Swaps in a minibinder against a Galdieria rhodanese domain-containing protein

Target, a rhodanese domain-containing protein from Galdieria: MSVEVVPPKEAQKRVQKEGWKFLDVRTTEEYNQGHPSGSRCIPYMIKEGGEMKPNSSFLSEVRKVFQPSDKILISCQSGRRSSMAAKALKEAGYSQVADVDGGFSKWCSEQLDIEK

Starting minibinder: SEEYEKYYEKYTEFAKRFVDIVLKYKKGMKEEARELIEEIENSPIKEVFREMYKDEFFEDEIEGLKNYVEFLKKLLKQ

All structures and binding outcomes here were computed, and none was measured experimentally.

1. The starting design, the first template, received glutamate in place of Tyr8 and asparagine in place of Val19. Tyr8 had hydrogen-bonded to the target's Thr27 and lain against Lys47 and Met52; Val19 had touched the target's Phe104. Predicted affinity decreased sharply. No reliable binding arrangement emerged, perhaps because both positions lost nonpolar surface.

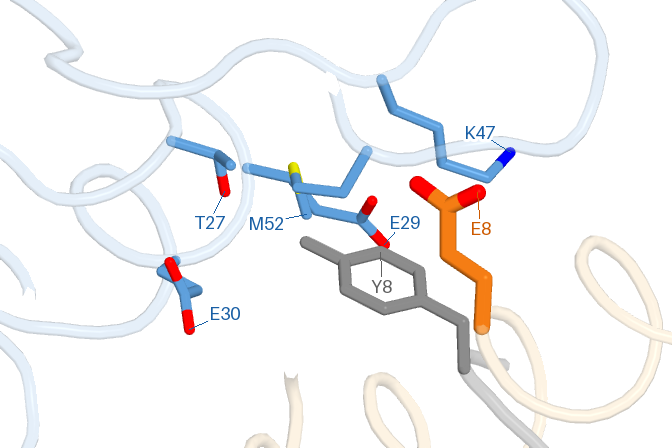
Glutamate (orange) in place of Tyr8 (gray), overlaid on the earlier pose, with target Thr27, Lys47 and Met52 in blue. Here and below, any dashes link polar atoms that lie close in one sampled model; the text goes by what most predictions agree on, which may be fewer bonds.

2. Asparagine went in place of Lys16, which met the target's Gln33 near Lys116, and serine in place of Tyr68, which hydrogen-bonded to target Gln77 and covered Ser105 and Cys108. The predicted effect was negative. Asn16 still met Gln33, but Ser68 only grazed Ser105, probably being too short to replace the ring.

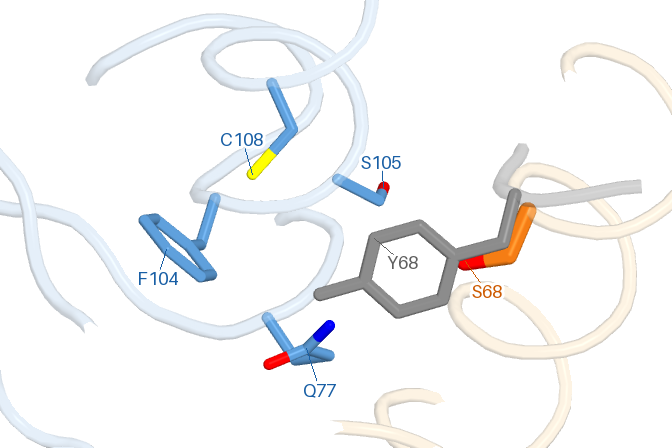
Serine in place of Tyr68, with target Gln77, Ser105 and Cys108.

3. This variant had phenylalanine in place of Tyr4, leucine in place of Thr12 and glutamine in place of Tyr68. The old residues touched, respectively, the target's Lys47 and Gly50–Met52; Glu29 and Gln33; and Gln77, Ser105 and Cys108. The combination was predicted to be neutral and was not retained. Although the binder shifted, Phe4 and Leu12 kept their partners, and Gln68 hydrogen-bonded to target Ser109, possibly compensating for losing Gln77.

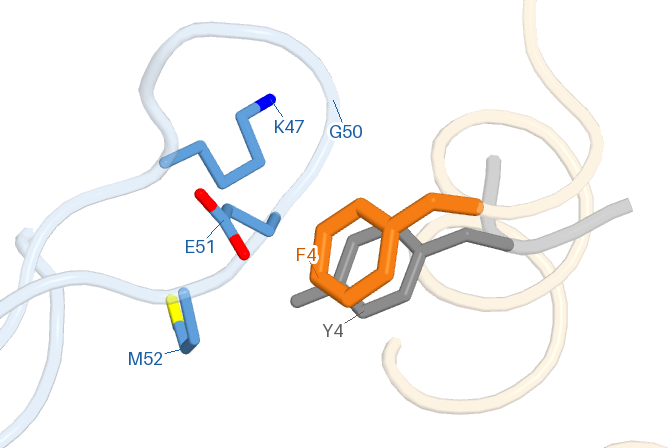
Phenylalanine in place of Tyr4, with target Lys47, Gly50, Glu51 and Met52.

4. Leucine was put in place of Tyr11, arginine in place of Asp60 and tyrosine in place of Phe71. On the target, Tyr11 had hydrogen-bonded to Glu30, Phe71 had rested on Ser109 and Gln111, and Asp60 had bonded to the Gln77–Arg80 backbone and paired with Arg81. The modelled interface deteriorated severely. The binder moved, losing the Glu30 bond and Asp60's network. A loop offering backbone NH groups and arginines likely suits a small anion and rejects a long cation.

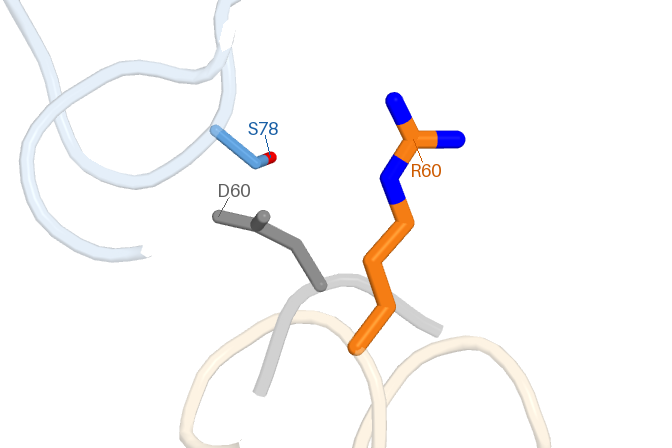
Arginine in place of Asp60 near target Ser78, with the old binder overlaid on the new pose.

5. Lysine in place of Glu5, the salt-bridge partner of target Lys47, accompanied valine in place of Phe71, which touched target Ser109 and Gln111. The pair was predicted to be strongly deleterious. Lys5 found no lasting partner and Val71 kept only Ser109, so charge reversal and shorter reach may both have mattered.

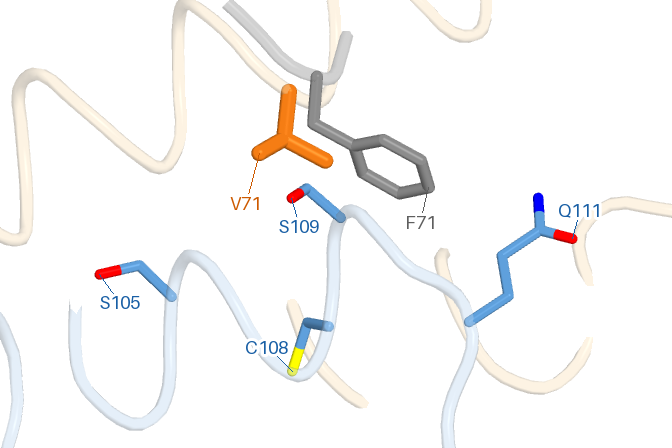
Valine in place of Phe71, with target Ser109 and Gln111.

6. Asparagine stood in place of Ser1, whose backbone bonded to target Gly50, and glutamine in place of Gly64, which skimmed target Gln77, Ser78 and Ser105. Predicted affinity fell steeply. The binder shifted, Asn1 lost Gly50, and Gln64 brushed target Gly102 and Lys106, suggesting little room at position 64.

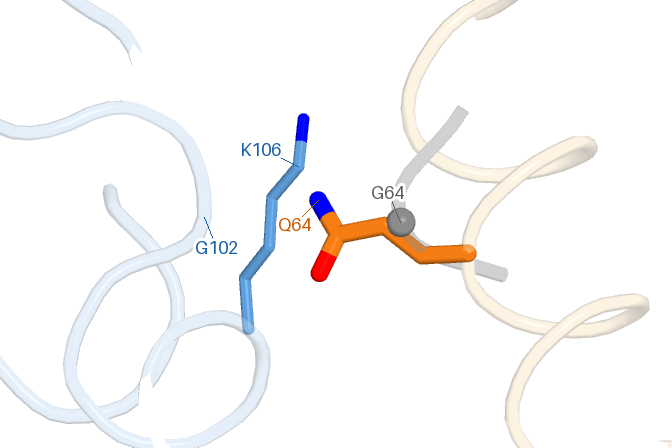
Glutamine in place of Gly64 near target Gly102 and Lys106, with the old binder overlaid on the new pose.

7. The swaps were serine in place of Lys16 and threonine in place of Glu61. Lys16 had touched target Gln33 near Lys116; Glu61 had paired with target Arg81 but sat near Glu30. The modelled interface improved, making this variant the template. Ser16 kept Gln33, while Thr61 made only glancing contacts. Relief of like-charge repulsion at both sites plausibly outweighed the lost salt bridge.

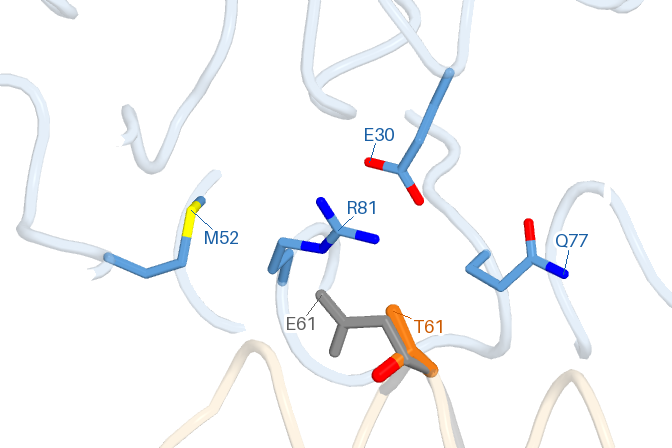
Threonine in place of Glu61, with target Glu30, Gln77 and Arg81.

8. The template received isoleucine in place of Thr12 (against target Glu29 and Gln33), histidine in place of Gly64 (skimming Gln77, Ser78 and Ser105) and alanine in place of Phe71 (on Ser109). The predicted effect was strongly negative. Ile12 added target Glu30 and Ala71 kept Ser109, but His64 pressed on Gln77 and the binder's Asp60 lost target Cys76, hinting at crowding beside the loop.

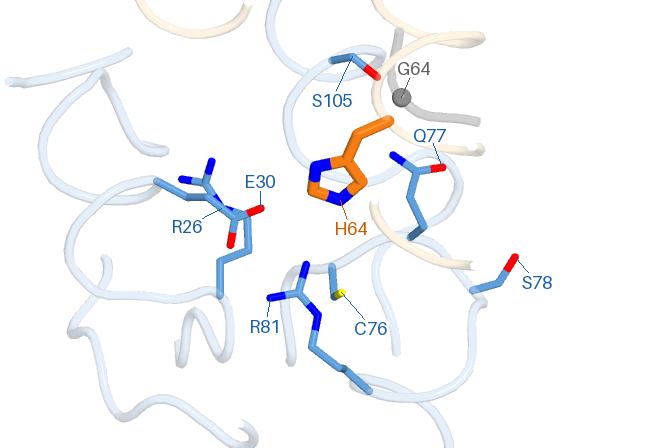
Histidine in place of Gly64, with target Cys76, Gln77, Ser78 and Ser105.

9. Tryptophan in place of Val22 came with leucine in place of Asp55; the originals only brushed target Ile114 and Met52, respectively. Predicted affinity decreased greatly. Trp22 reached target Gln111, Leu55 had no stable partner, and the binder's Tyr4, Tyr11 and Thr12 lost contacts. The bulky indole may have disturbed the first helix's seating.

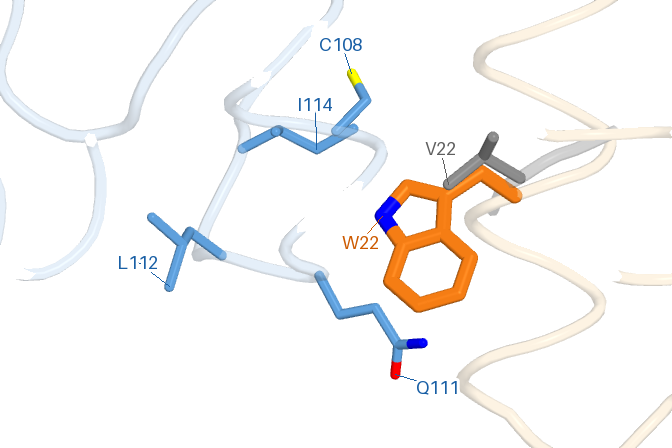
Tryptophan in place of Val22, with target Gln111 and Ile114.

10. This variant combined leucine in place of Thr12, tryptophan in place of Phe14 and aspartate in place of Lys54. Only Thr12 had steadily touched the target, at Glu29 and Gln33. The swaps were predicted to be beneficial and all entered the template. Leu12 kept the same partners and the other two made no lasting contact, although the binder's Phe57 and Tyr68 gained packing. The edited residues' contacts did not explain the gain.

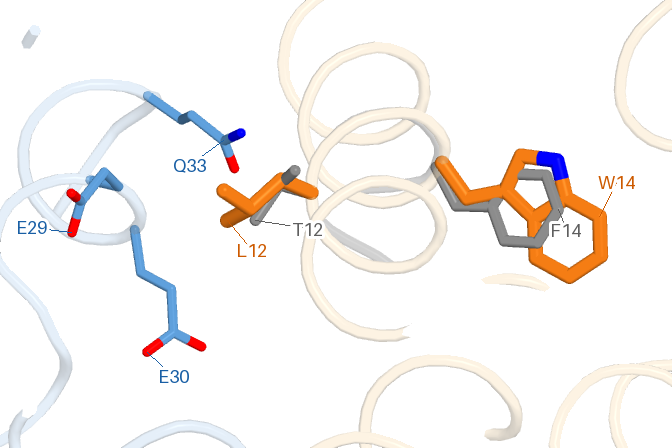
Leucine in place of Thr12 and tryptophan in place of Phe14, with target Glu29, Glu30 and Gln33.

11. Aspartate went in place of Ala15, which grazed target Gln33, and methionine in place of Phe57, which lay against target Thr27, Met45, Met52 and Arg81. The predicted effect was neutral, and the template stayed. Asp15 hydrogen-bonded to Gln33 and Met57 kept all but Thr27, suggesting that a flexible hydrophobic chain could serve here.

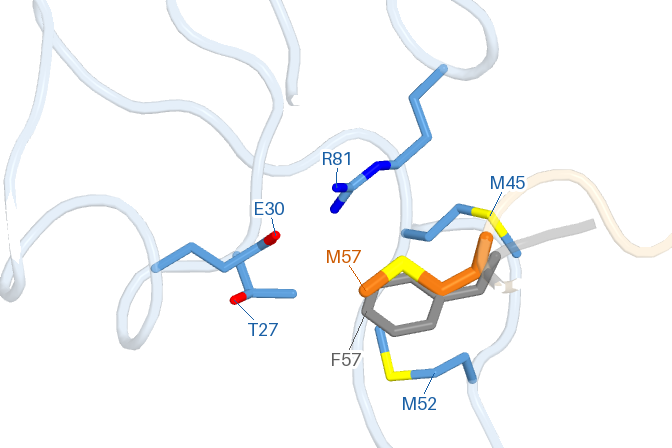
Methionine in place of Phe57, with target Thr27, Met45, Met52 and Arg81.

12. Aspartate in place of Tyr8 was paired with phenylalanine in place of Asn67. Tyr8 had hydrogen-bonded to target Thr27 and Glu29 and touched Met52; Asn67 had bonded to target Ser105. The modelled interface deteriorated markedly. Asp8 formed a salt bridge with target Lys47, and Phe67 merely leaned on Ser105. The new ion pair apparently could not repay the lost ring and hydrogen bonds.

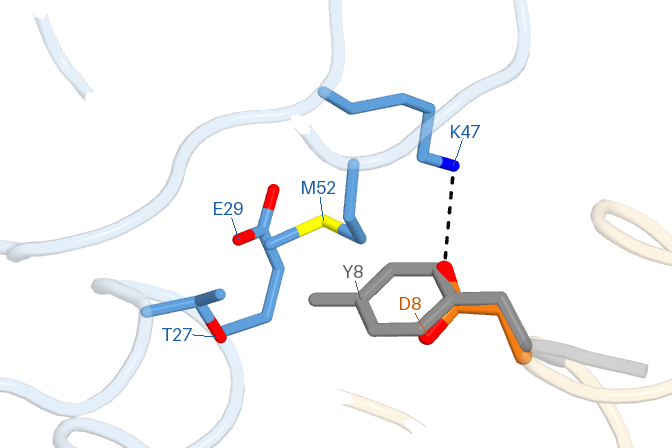
Aspartate in place of Tyr8, with target Thr27, Glu29, Lys47 and Met52.

13. The swaps were tyrosine in place of Thr61 (grazing target Glu30, Gln77 and Arg81), aspartate in place of Glu63 (on Ser78) and asparagine in place of Phe71 (on Ser109 and Gln111). Together they were predicted to be highly deleterious. Tyr61 met Arg81, Asp63 loosened from Ser78 and Asn71 lost Gln111. The binder's Asp60 also lost packing, perhaps disturbed by its larger neighbour.

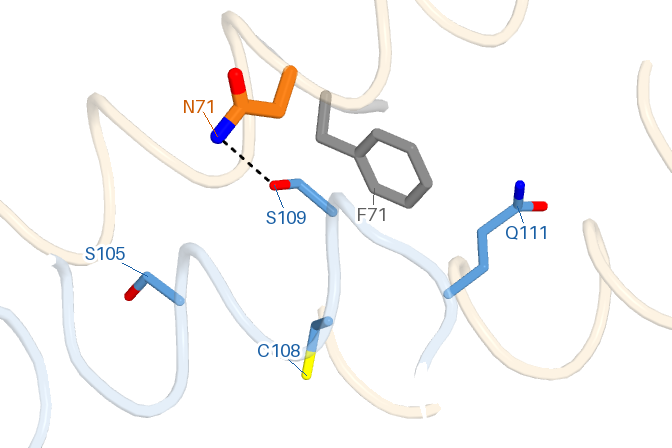
Asparagine in place of Phe71, with target Ser109 and Gln111.

14. Arginine was put in place of Leu23, which touched target Ile114 and Lys116, and valine in place of Ala33, which had no steady target partner. Predicted affinity increased, and this variant became the template. Arg23 kept only Ile114 and Val33 stayed uninvolved. The binder's Leu12 and Ala15 gained packing around target Gln33 while its N-terminus lost contacts, so any benefit may have been indirect.

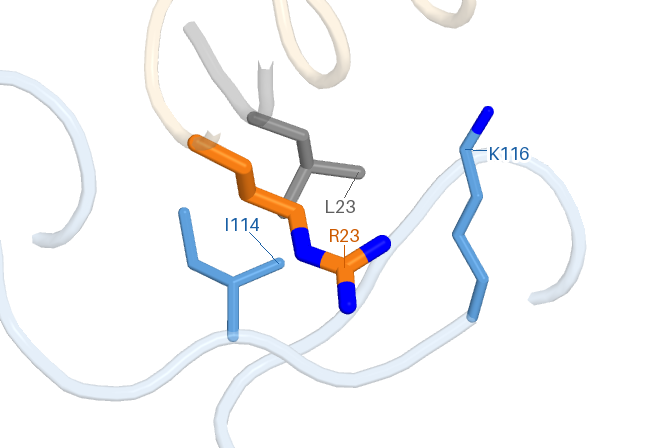
Arginine in place of Leu23, with target Ile114 and Lys116.

15. Leucine returned in place of Arg23, which rested on target Ile114, alongside aspartate in place of Gly28, which lacked a steady partner. Predicted affinity was essentially unchanged, and neither swap was kept. Leu23 only brushed Ile114 and Asp28 found no partner, suggesting that arginine was not essential to the preceding gain.

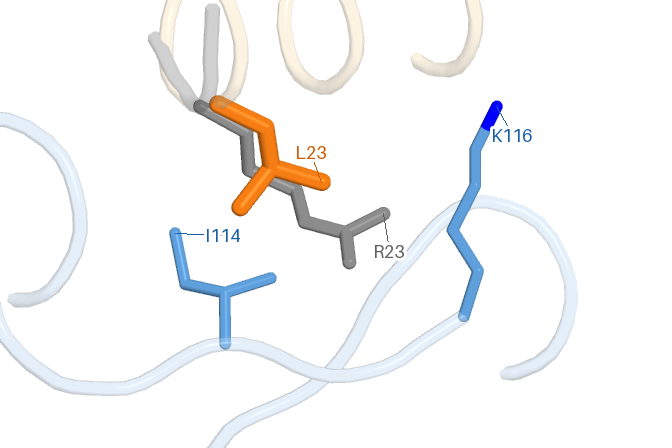
Leucine in place of Arg23, with target Ile114 and Lys116.

16. The template took methionine in place of Glu5 (paired with target Lys47), glutamate in place of Phe57 (on Met52 and Arg81) and aspartate in place of Glu63 (on Ser78). The predicted effect was negative. Glu57 and Asp63 formed salt bridges with target Arg81 and Arg80, respectively, while Met5 only leaned on Lys47. Losing that ion pair and placing a charge against the target's methionines may have outweighed the gains.

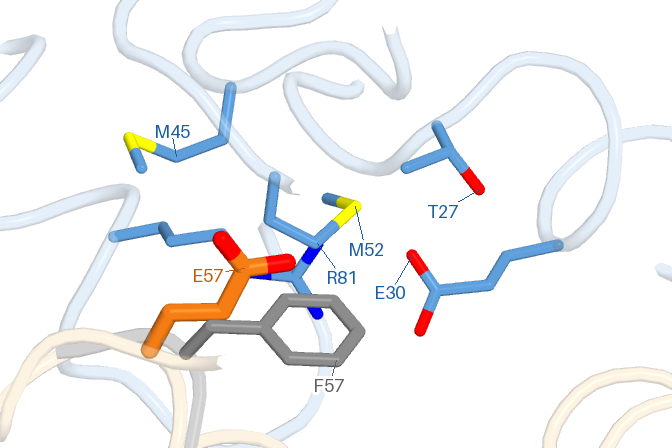
Glutamate in place of Phe57, with target Met45, Met52 and Arg81.

17. Aspartate in place of Glu5, the partner of target Lys47, accompanied tyrosine in place of Gly64, which skimmed target Gln77, Ser78 and Ser105. The variant was predicted to be deleterious. Asp5 preserved the salt bridge. Tyr64 settled on Gln77 and Ser105 while the binder's Tyr68 lost its hold on both, suggesting competition for one surface.

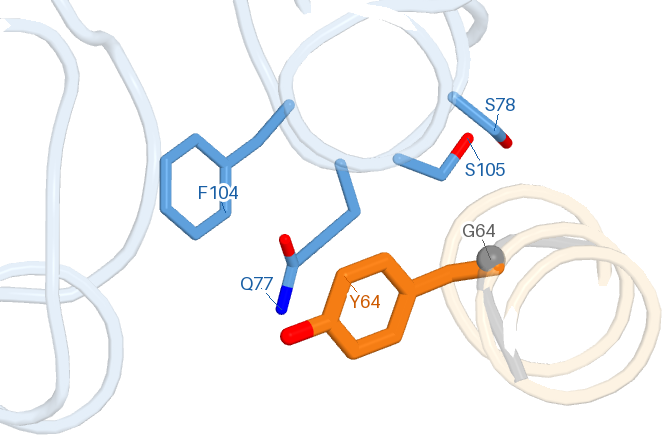
Tyrosine in place of Gly64, with target Gln77, Ser78 and Ser105.

Variant 14 was the best overall, with a confidently modelled interface and far better predicted binding than the start. It carried Leu12, Trp14, Ser16, Arg23, Val33, Asp54 and Thr61.

Final minibinder: SEEYEKYYEKYLEWASRFVDIVRKYKKGMKEEVRELIEEIENSPIKEVFREMYDDEFFEDTIEGLKNYVEFLKKLLKQ

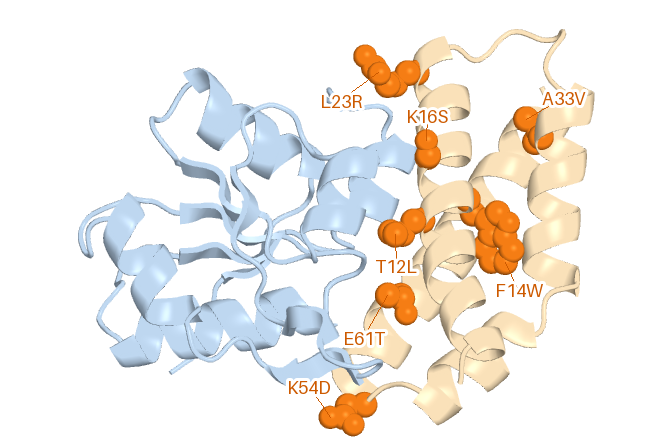
The final complex, with the target pale blue, the binder pale orange and side chains differing from the start as orange spheres.

Because swaps always came in groups, the preferences of single positions remained inferences. The predictions favored a small anion, Asp60, in the target's Cys76–Arg81 loop, with glycine nearby at binder position 64. They favored Glu5 opposite target Lys47, Tyr8 at Thr27, Tyr11 at Glu30, Asn67 at Ser105 and Phe71 over Ser109 and Gln111. Nonpolar side chains suited binder position 19 against target Phe104 and position 57 against Met52, while position 68 accepted tyrosine or glutamine. Small neutral residues at binder positions 16 and 61 were favored together over charges facing like charges. The predictions disfavored variants with a cation at binder position 5 or 60, bulk at 22 or 64, or an acid replacing the ring at 8 or 57, even where a new salt bridge formed.